Q: What surface does the binder cover on its target, the toll/interleukin-1 receptor domain-containing protein from Nostoc?

A: A patch of helices and neighbouring loops, where hydrophobic side chains lie among charged ones. Every structure and outcome here comes from computation, not from an assay.

Q: The target sequence is: MNEAIEVFLSYAREDEALLEELVKHLSILQRQKVIKTWYDRQVSAGAETNAEIDEHFNTARIILLLISADFLRSDDCYSTVERAMKRHKVGEARVIPVILRPVDYQGAVFTNLEPLPVDGKPVTQWTNLDAAFANVATGIRKVVEELASKNL

The starting design, an 89-residue minibinder, is: SALEEFREKLEEVIREAREGKIEVLDEFAIDIFEDEDGEIRVLLAYGEKAVTIDYDDANPELFDEFGEVIEEKAVELLEKFLEEIEKEL

Co-folded model of the target and the binder:
Amino acid sequence: MNEAIEVFLSYAREDEALLEELVKHLSILQRQKVIKTWYDRQVSAGAETNAEIDEHFNTARIILLLISADFLRSDDCYSTVERAMKRHKVGEARVIPVILRPVDYQGAVFTNLEPLPVDGKPVTQWTNLDAAFANVATGIRKVVEELASKNL
Amino acid sequence: SALEEFREKLEEVIREAREGKIEVLDEFAIDIFEDEDGEIRVLLAYGEKAVTIDYDDANPELFDEFGEVIEEKAVELLEKFLEEIEKEL
């Protein structure tokens, strides 16, 4: 594999801690240069430019949507969802919903996509958070492996 | 105890995998992650229960470039987890 698969993580500011835990479970793939993750760290200060955010979004092969009530109520996050689904439908990116916290998302444009963790059980409803993120990371690794084999 | 139940399930899966029923390995999630101290850990999860060991104790050669356990080496990995669980019982 000559190039790392770019992964864009879209999340609500309120979910930064859960995003950081997820990233820890992707660290081996990053250390092995199989993937590169990117997410906007403007949740408190030092926002990236819109052009810089668009560059990473438009080159990402995997787009993770970290779903929560805060995510769905954010106009910026929801706009990202609509853009992501357009790229998904034309095969430019694989969109993966990751259900962080309980939320009613029926009617959302991504409802027909297979979510993570298994059965869409919100990460925070698991009795063991590490088990939840292990389940999420396993699903992501399978997608990464699938995409890498097609590029070979 | 929850740990004893995990051990019993793990022993059952190891036994079935040795008999050729390798699909039972799908009942576990295996994950490699970086802990708070920056150390690489290997996690074995069954349902909502999980156990961890150090990456070096897990034998890094058991994993492919995507961090997935190499199928024919999976029983060896599960046995290392069984050893760790038995130390804590």

Each round alters the best design so far. How do the binder substitutions F66→Y, E68→F and I85→V affect complex formation?

A: They are predicted to favour it, and all carry forward. Loop residue Y66 keeps phenylalanine's contacts with target V34, V144, E145 and A148, and its backbone gains a hydrogen bond to R141. Nearby, F68 gives up a salt bridge to target R141 but lies against R141, K142 and E145, plausibly relieving repulsion from E145. Helix position 85 has no steady target contact either way. This round cannot apportion the credit.

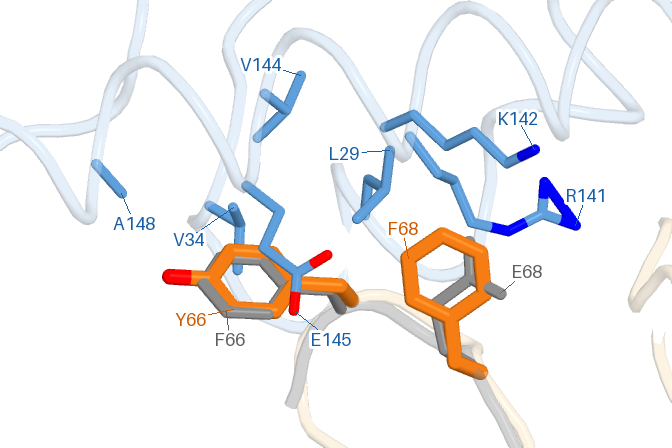
F66→Y and E68→F near target V34, R141 and E145, with old side chains gray, new ones orange and target residues blue. Each close-up shows one of several predicted models, with close polar atoms joined by dashes; the description keeps to bonds found in a majority of the models.

Q: With I32→L, L43→G and Y66→R, is binding tighter or looser?

A: Far looser, by prediction, with no reliable placement of the binder. Previously, strand residues I32 and L43 met target I28 and D130. Glycine removes a side chain and may weaken its strand, while arginine brings charge to Y66's largely hydrophobic site. Any of the changes could be responsible.

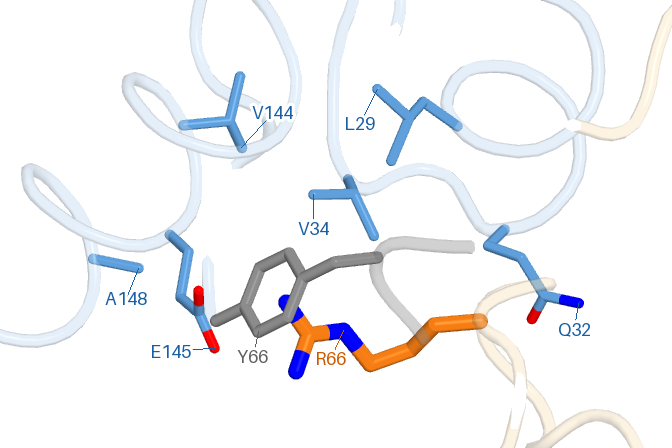
Y66→R, overlaid on the earlier pose, near target V34, V144 and E145.

Q: Do D31→E, E34→L and L43→G make the binder less effective?

A: Yes, predicted binding is much weaker, and the pose is uncertain. In the first strand, D31 bonds to target H25 and R141, and glutamate may be too long for that. Leucine cannot reproduce E34's salt bridge to target R31. L43→G recurs, making it a suspect, but it is never tried alone.

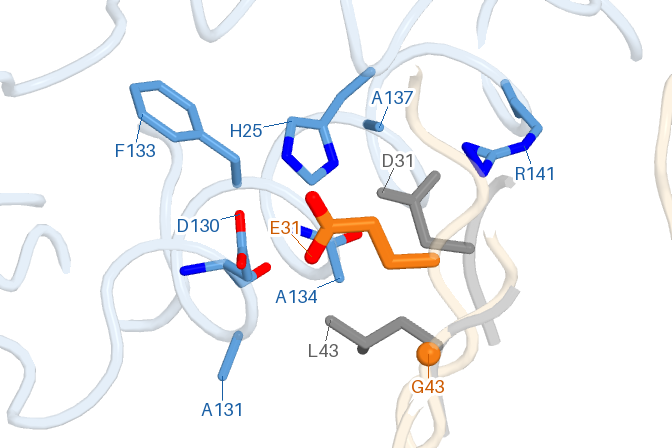
D31→E and L43→G, overlaid on the earlier pose, near target H25, D130 and R141.

Q: What does A58→V do to complex formation?

A: It is predicted to favour it, and V58 is kept. Neither side chain at this loop position steadily touches the target, and binder I40 loses contact with target R31, so the contacts do not explain the gain.

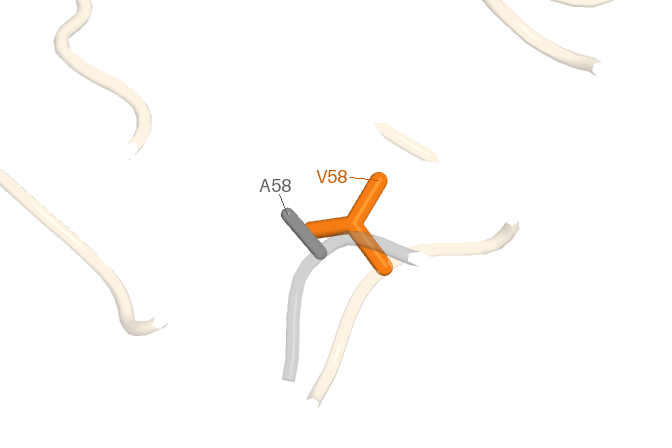
A58→V, with no target residue near enough to draw.

Q: Is the E48→L variant a tighter or a looser binder?

A: It is predicted to be far looser, and no dependable pose emerges. From its loop, E48 forms a salt bridge with target K121, rests against W126, and hydrogen-bonds to T127, including its backbone. Leucine's side chain offers neither charge nor hydrogen bonding, which probably explains the loss.

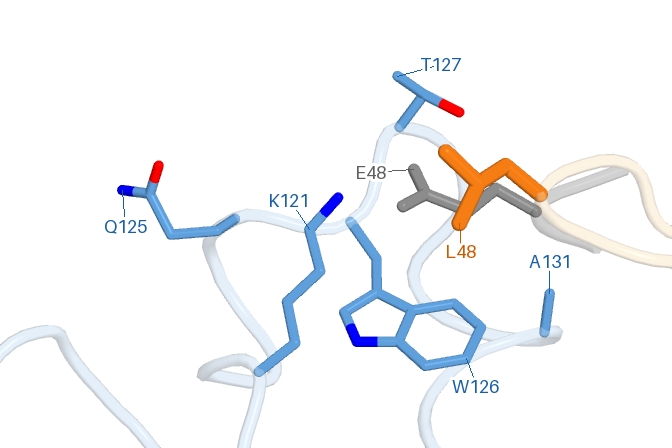
E48→L, overlaid on the earlier pose, near target K121, W126 and T127.

Q: Does E48→D make the binder less effective?

A: Yes, much less in the prediction. Aspartate retains the interactions with target K121 and W126 and a hydrogen bond to T127, but misses T127's backbone. Binder E65 newly meets target M1. Charge alone seems insufficient, and glutamate's extra carbon may supply the necessary reach.

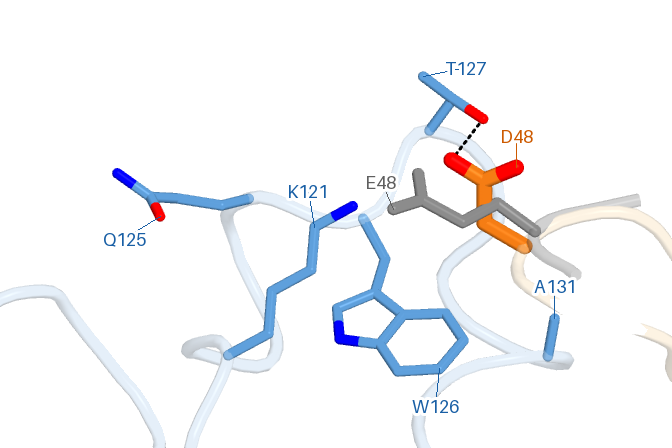
E48→D beside target K121, W126 and T127.

Q: How does E48→K affect complex formation?

A: It is predicted to disfavour it strongly. Lysine touches only target T127, without glutamate's bonds, and may be repelled by K121. Binder I40 regains target R31, but binder A29 leaves A134 and binder I30 loses its backbone bond to R141. Together, these variants suggest that position 48 needs both length and negative charge.

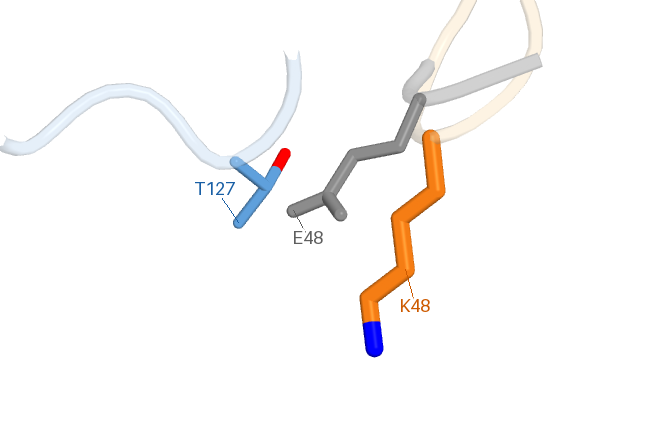
E48→K beside target T127, with the old binder overlaid on the new pose.

Q: Does A29→S tighten or loosen binding?

A: It loosens predicted binding. In the first strand, alanine sits against target A134, whereas the more polar serine only grazes N135. Binder Y66 also loses its backbone bond to target R141. Those losses may account for the result in this particular design.

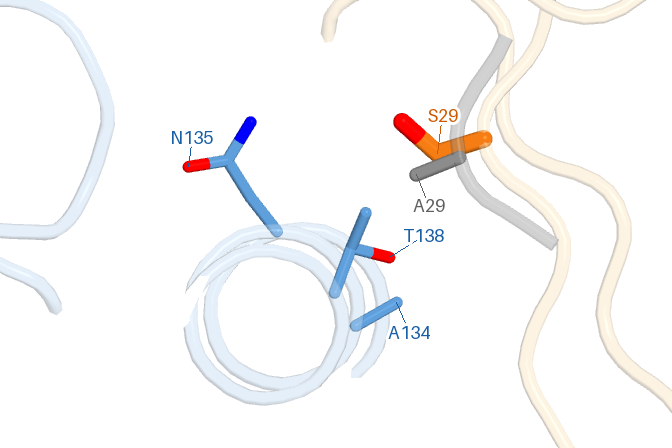
A29→S near target A134, N135 and T138.

Q: Is the binder less effective with F68→D?

A: Yes, it is predicted to bind less well. Aspartate forms a salt bridge with target R141 but gives up the ring's contacts with K142 and E145, and puts negative charge near E145. Binder Y66 picks up target L29 while losing its backbone bond to R141. A broad, neutral side chain appears to suit this spot better than an acid.

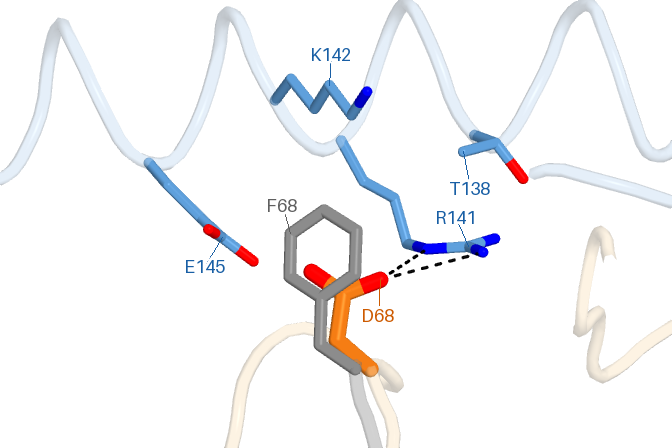
F68→D near target R141, K142 and E145.

Q: What do I32→Q, F33→N and A45→D do to complex formation?

A: They are predicted to disfavour it heavily, leaving the binder's position unresolved. Beforehand, I32 lies against target I28, and F33 against H25 and D130. A45, in the second strand, contacts target A131 in the starting design. Making these nonpolar strand positions polar probably costs packing, though their effects cannot be separated.

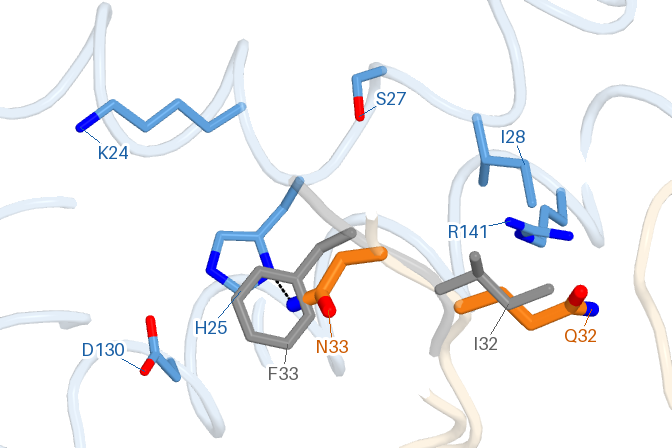
I32→Q and F33→N near target H25, I28 and D130.

Q: Is binding tighter or looser with Y66→L?

A: Much looser, as modelled, and no pose is trustworthy. Tyrosine spans target V34, V144, E145 and A148. Leucine is hydrophobic but smaller and branched, so the site seems to want a flat ring. That fits phenylalanine making the same packing contacts, and the poor predicted showing of the variant carrying arginine.

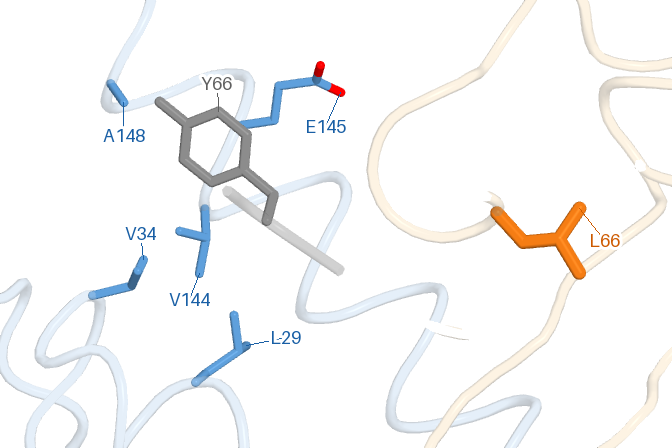
Y66→L, overlaid on the earlier pose, near target V34, V144 and A148.

Q: Do A29→S and L62→D together make the binder less effective?

A: No, it is predicted to be more effective, and both carry forward. S29 trades alanine's contact with target A134 for a light touch on T138. Loop position 62 has no steady target contact before or after. Since A29→S alone weakens the same parent's predicted binding, L62→D makes the difference, at least alongside serine. The contacts do not reveal why.

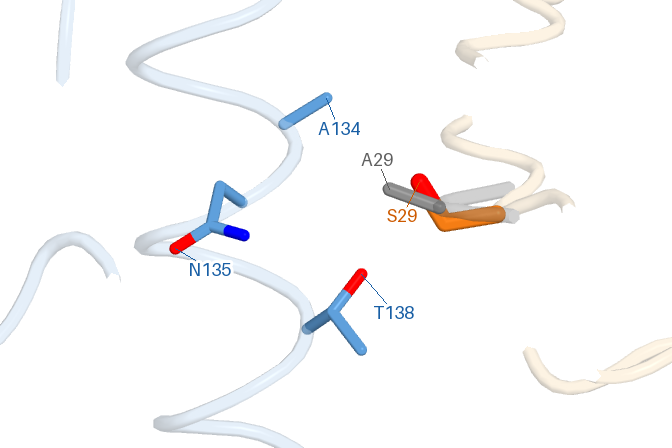
A29→S near target A134, N135 and T138.

Q: How do F33→I, Y46→I and E65→D affect complex formation?

A: They are predicted to disfavour it strongly. I33 still meets target H25 but no longer reaches D130, and neighbouring binder E34 loses its backbone-to-backbone hydrogen bond with target K24. Strand position 46 has no steady target contact with either side chain, and loop position 65 only skims the surface. The lost ring at 33 is a plausible cause, but is not isolated.

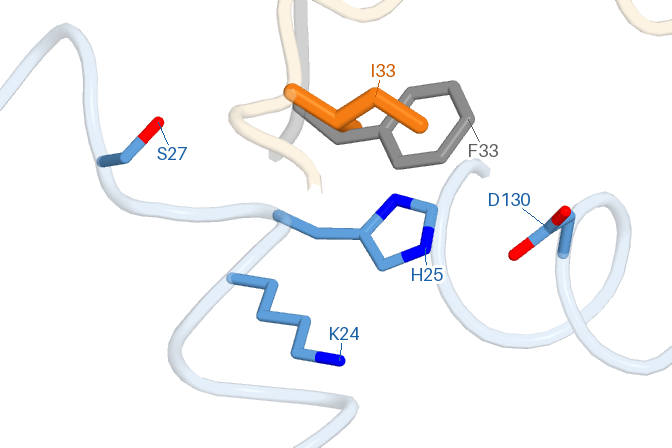
F33→I near target K24, H25 and D130.

Q: Is E65→D alone tighter or looser?

A: Neither; predicted affinity is about the same, and E65 stays. Glutamate brushes target M1, L29, Q32 and V34, and aspartate brushes all but M1. Such light contact seems to matter little, which points to F33→I or Y46→I in the previous round.

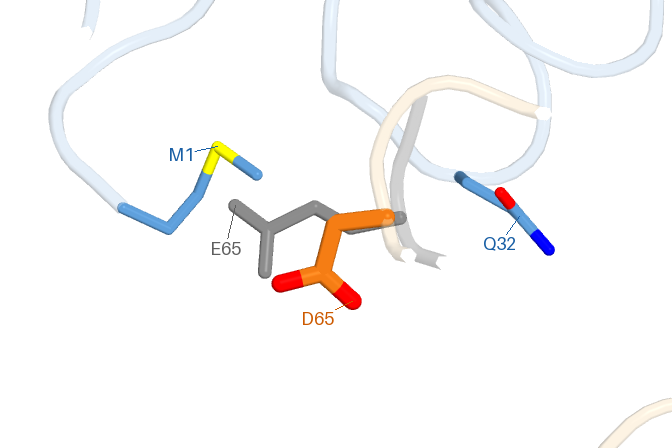
E65→D near target M1 and Q32.

Q: Does K49→Q make the binder less effective?

A: No, it is predicted to be about equally effective, and K49 stays. In the third strand, lysine grazes target A131, while glutamine grazes both T127 and A131. Binder S29 also gains contact with target A134. The positive charge at 49 appears dispensable.

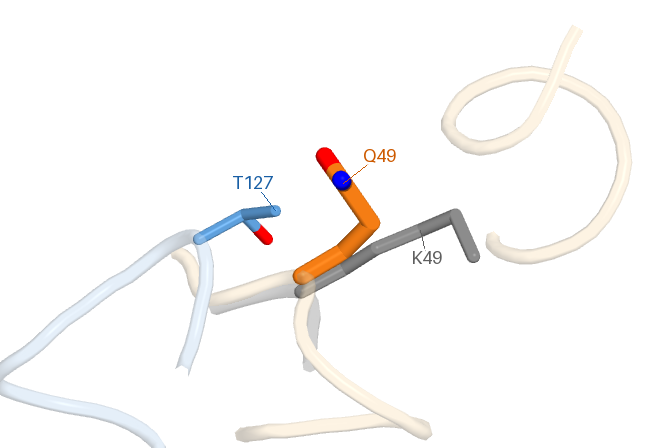
K49→Q beside target T127.

Q: What do F33→I, I70→N and E72→D do to complex formation?

A: They are predicted to disfavour it greatly. Isoleucine again keeps target H25 and loses D130. Loop position 70 and helix position 72 make no steady target contact before or after. The recurrence strengthens the case against F33→I, although the other substitutions could disturb the binder's fold.

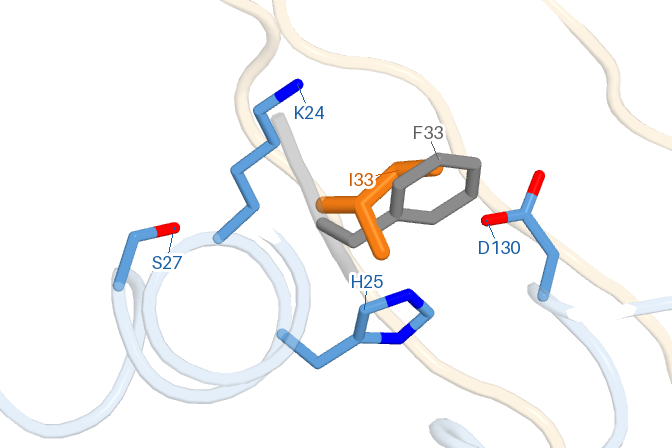
F33→I near target K24, H25 and D130.

Q: Which design comes out best overall?

A: The one from round 12, carrying A29→S, A58→V, L62→D, F66→Y, E68→F and I85→V. Its modelled interface is confident, and it is predicted to bind far better than the starting design.

Its sequence is: SALEEFREKLEEVIREAREGKIEVLDEFSIDIFEDEDGEIRVLLAYGEKAVTIDYDDVNPEDFDEYGFVIEEKAVELLEKFLEEVEKEL

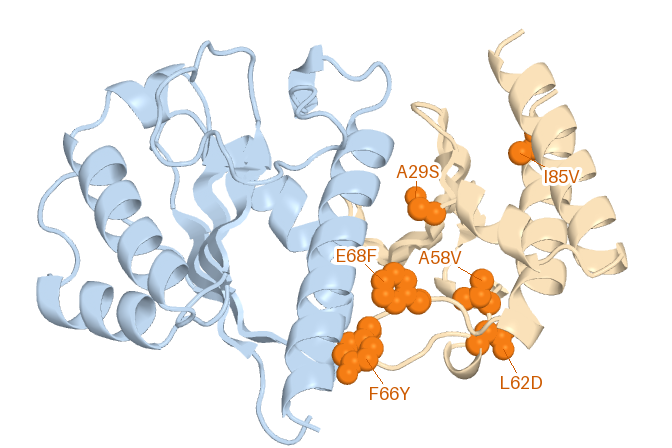
The whole final complex, with the target pale blue, the binder pale orange and side chains that differ from the start as orange spheres.

Q: What does this target want from a binder?

A: The predictions favour glutamate at binder position 48, reaching target K121, W126 and T127. They favour an aromatic ring at 66 across target V34, V144, E145 and A148, and phenylalanine at 68 against R141 and K142.

The strands supply much of the rest, although the evidence there comes from combined substitutions. The favoured design has acidic D31 bonding to target H25 and R141, acidic E34 pairing with R31, hydrophobic I32 against I28, aromatic F33 across H25 and D130, and hydrophobic L43 against D130. Binder I30 and E34 add backbone bonds to target R141 and K24.

The predictions argue against shortening, neutralising or reversing the acid at 48, replacing the ring at 66, or putting an acid at 68. More tentatively, they discourage shrinking the hydrophobic strand residues or making them polar. Binder positions 49 and 65 tolerate the mild changes tried, while V58 and D62 show that predicted gains can also arise without steady target contact.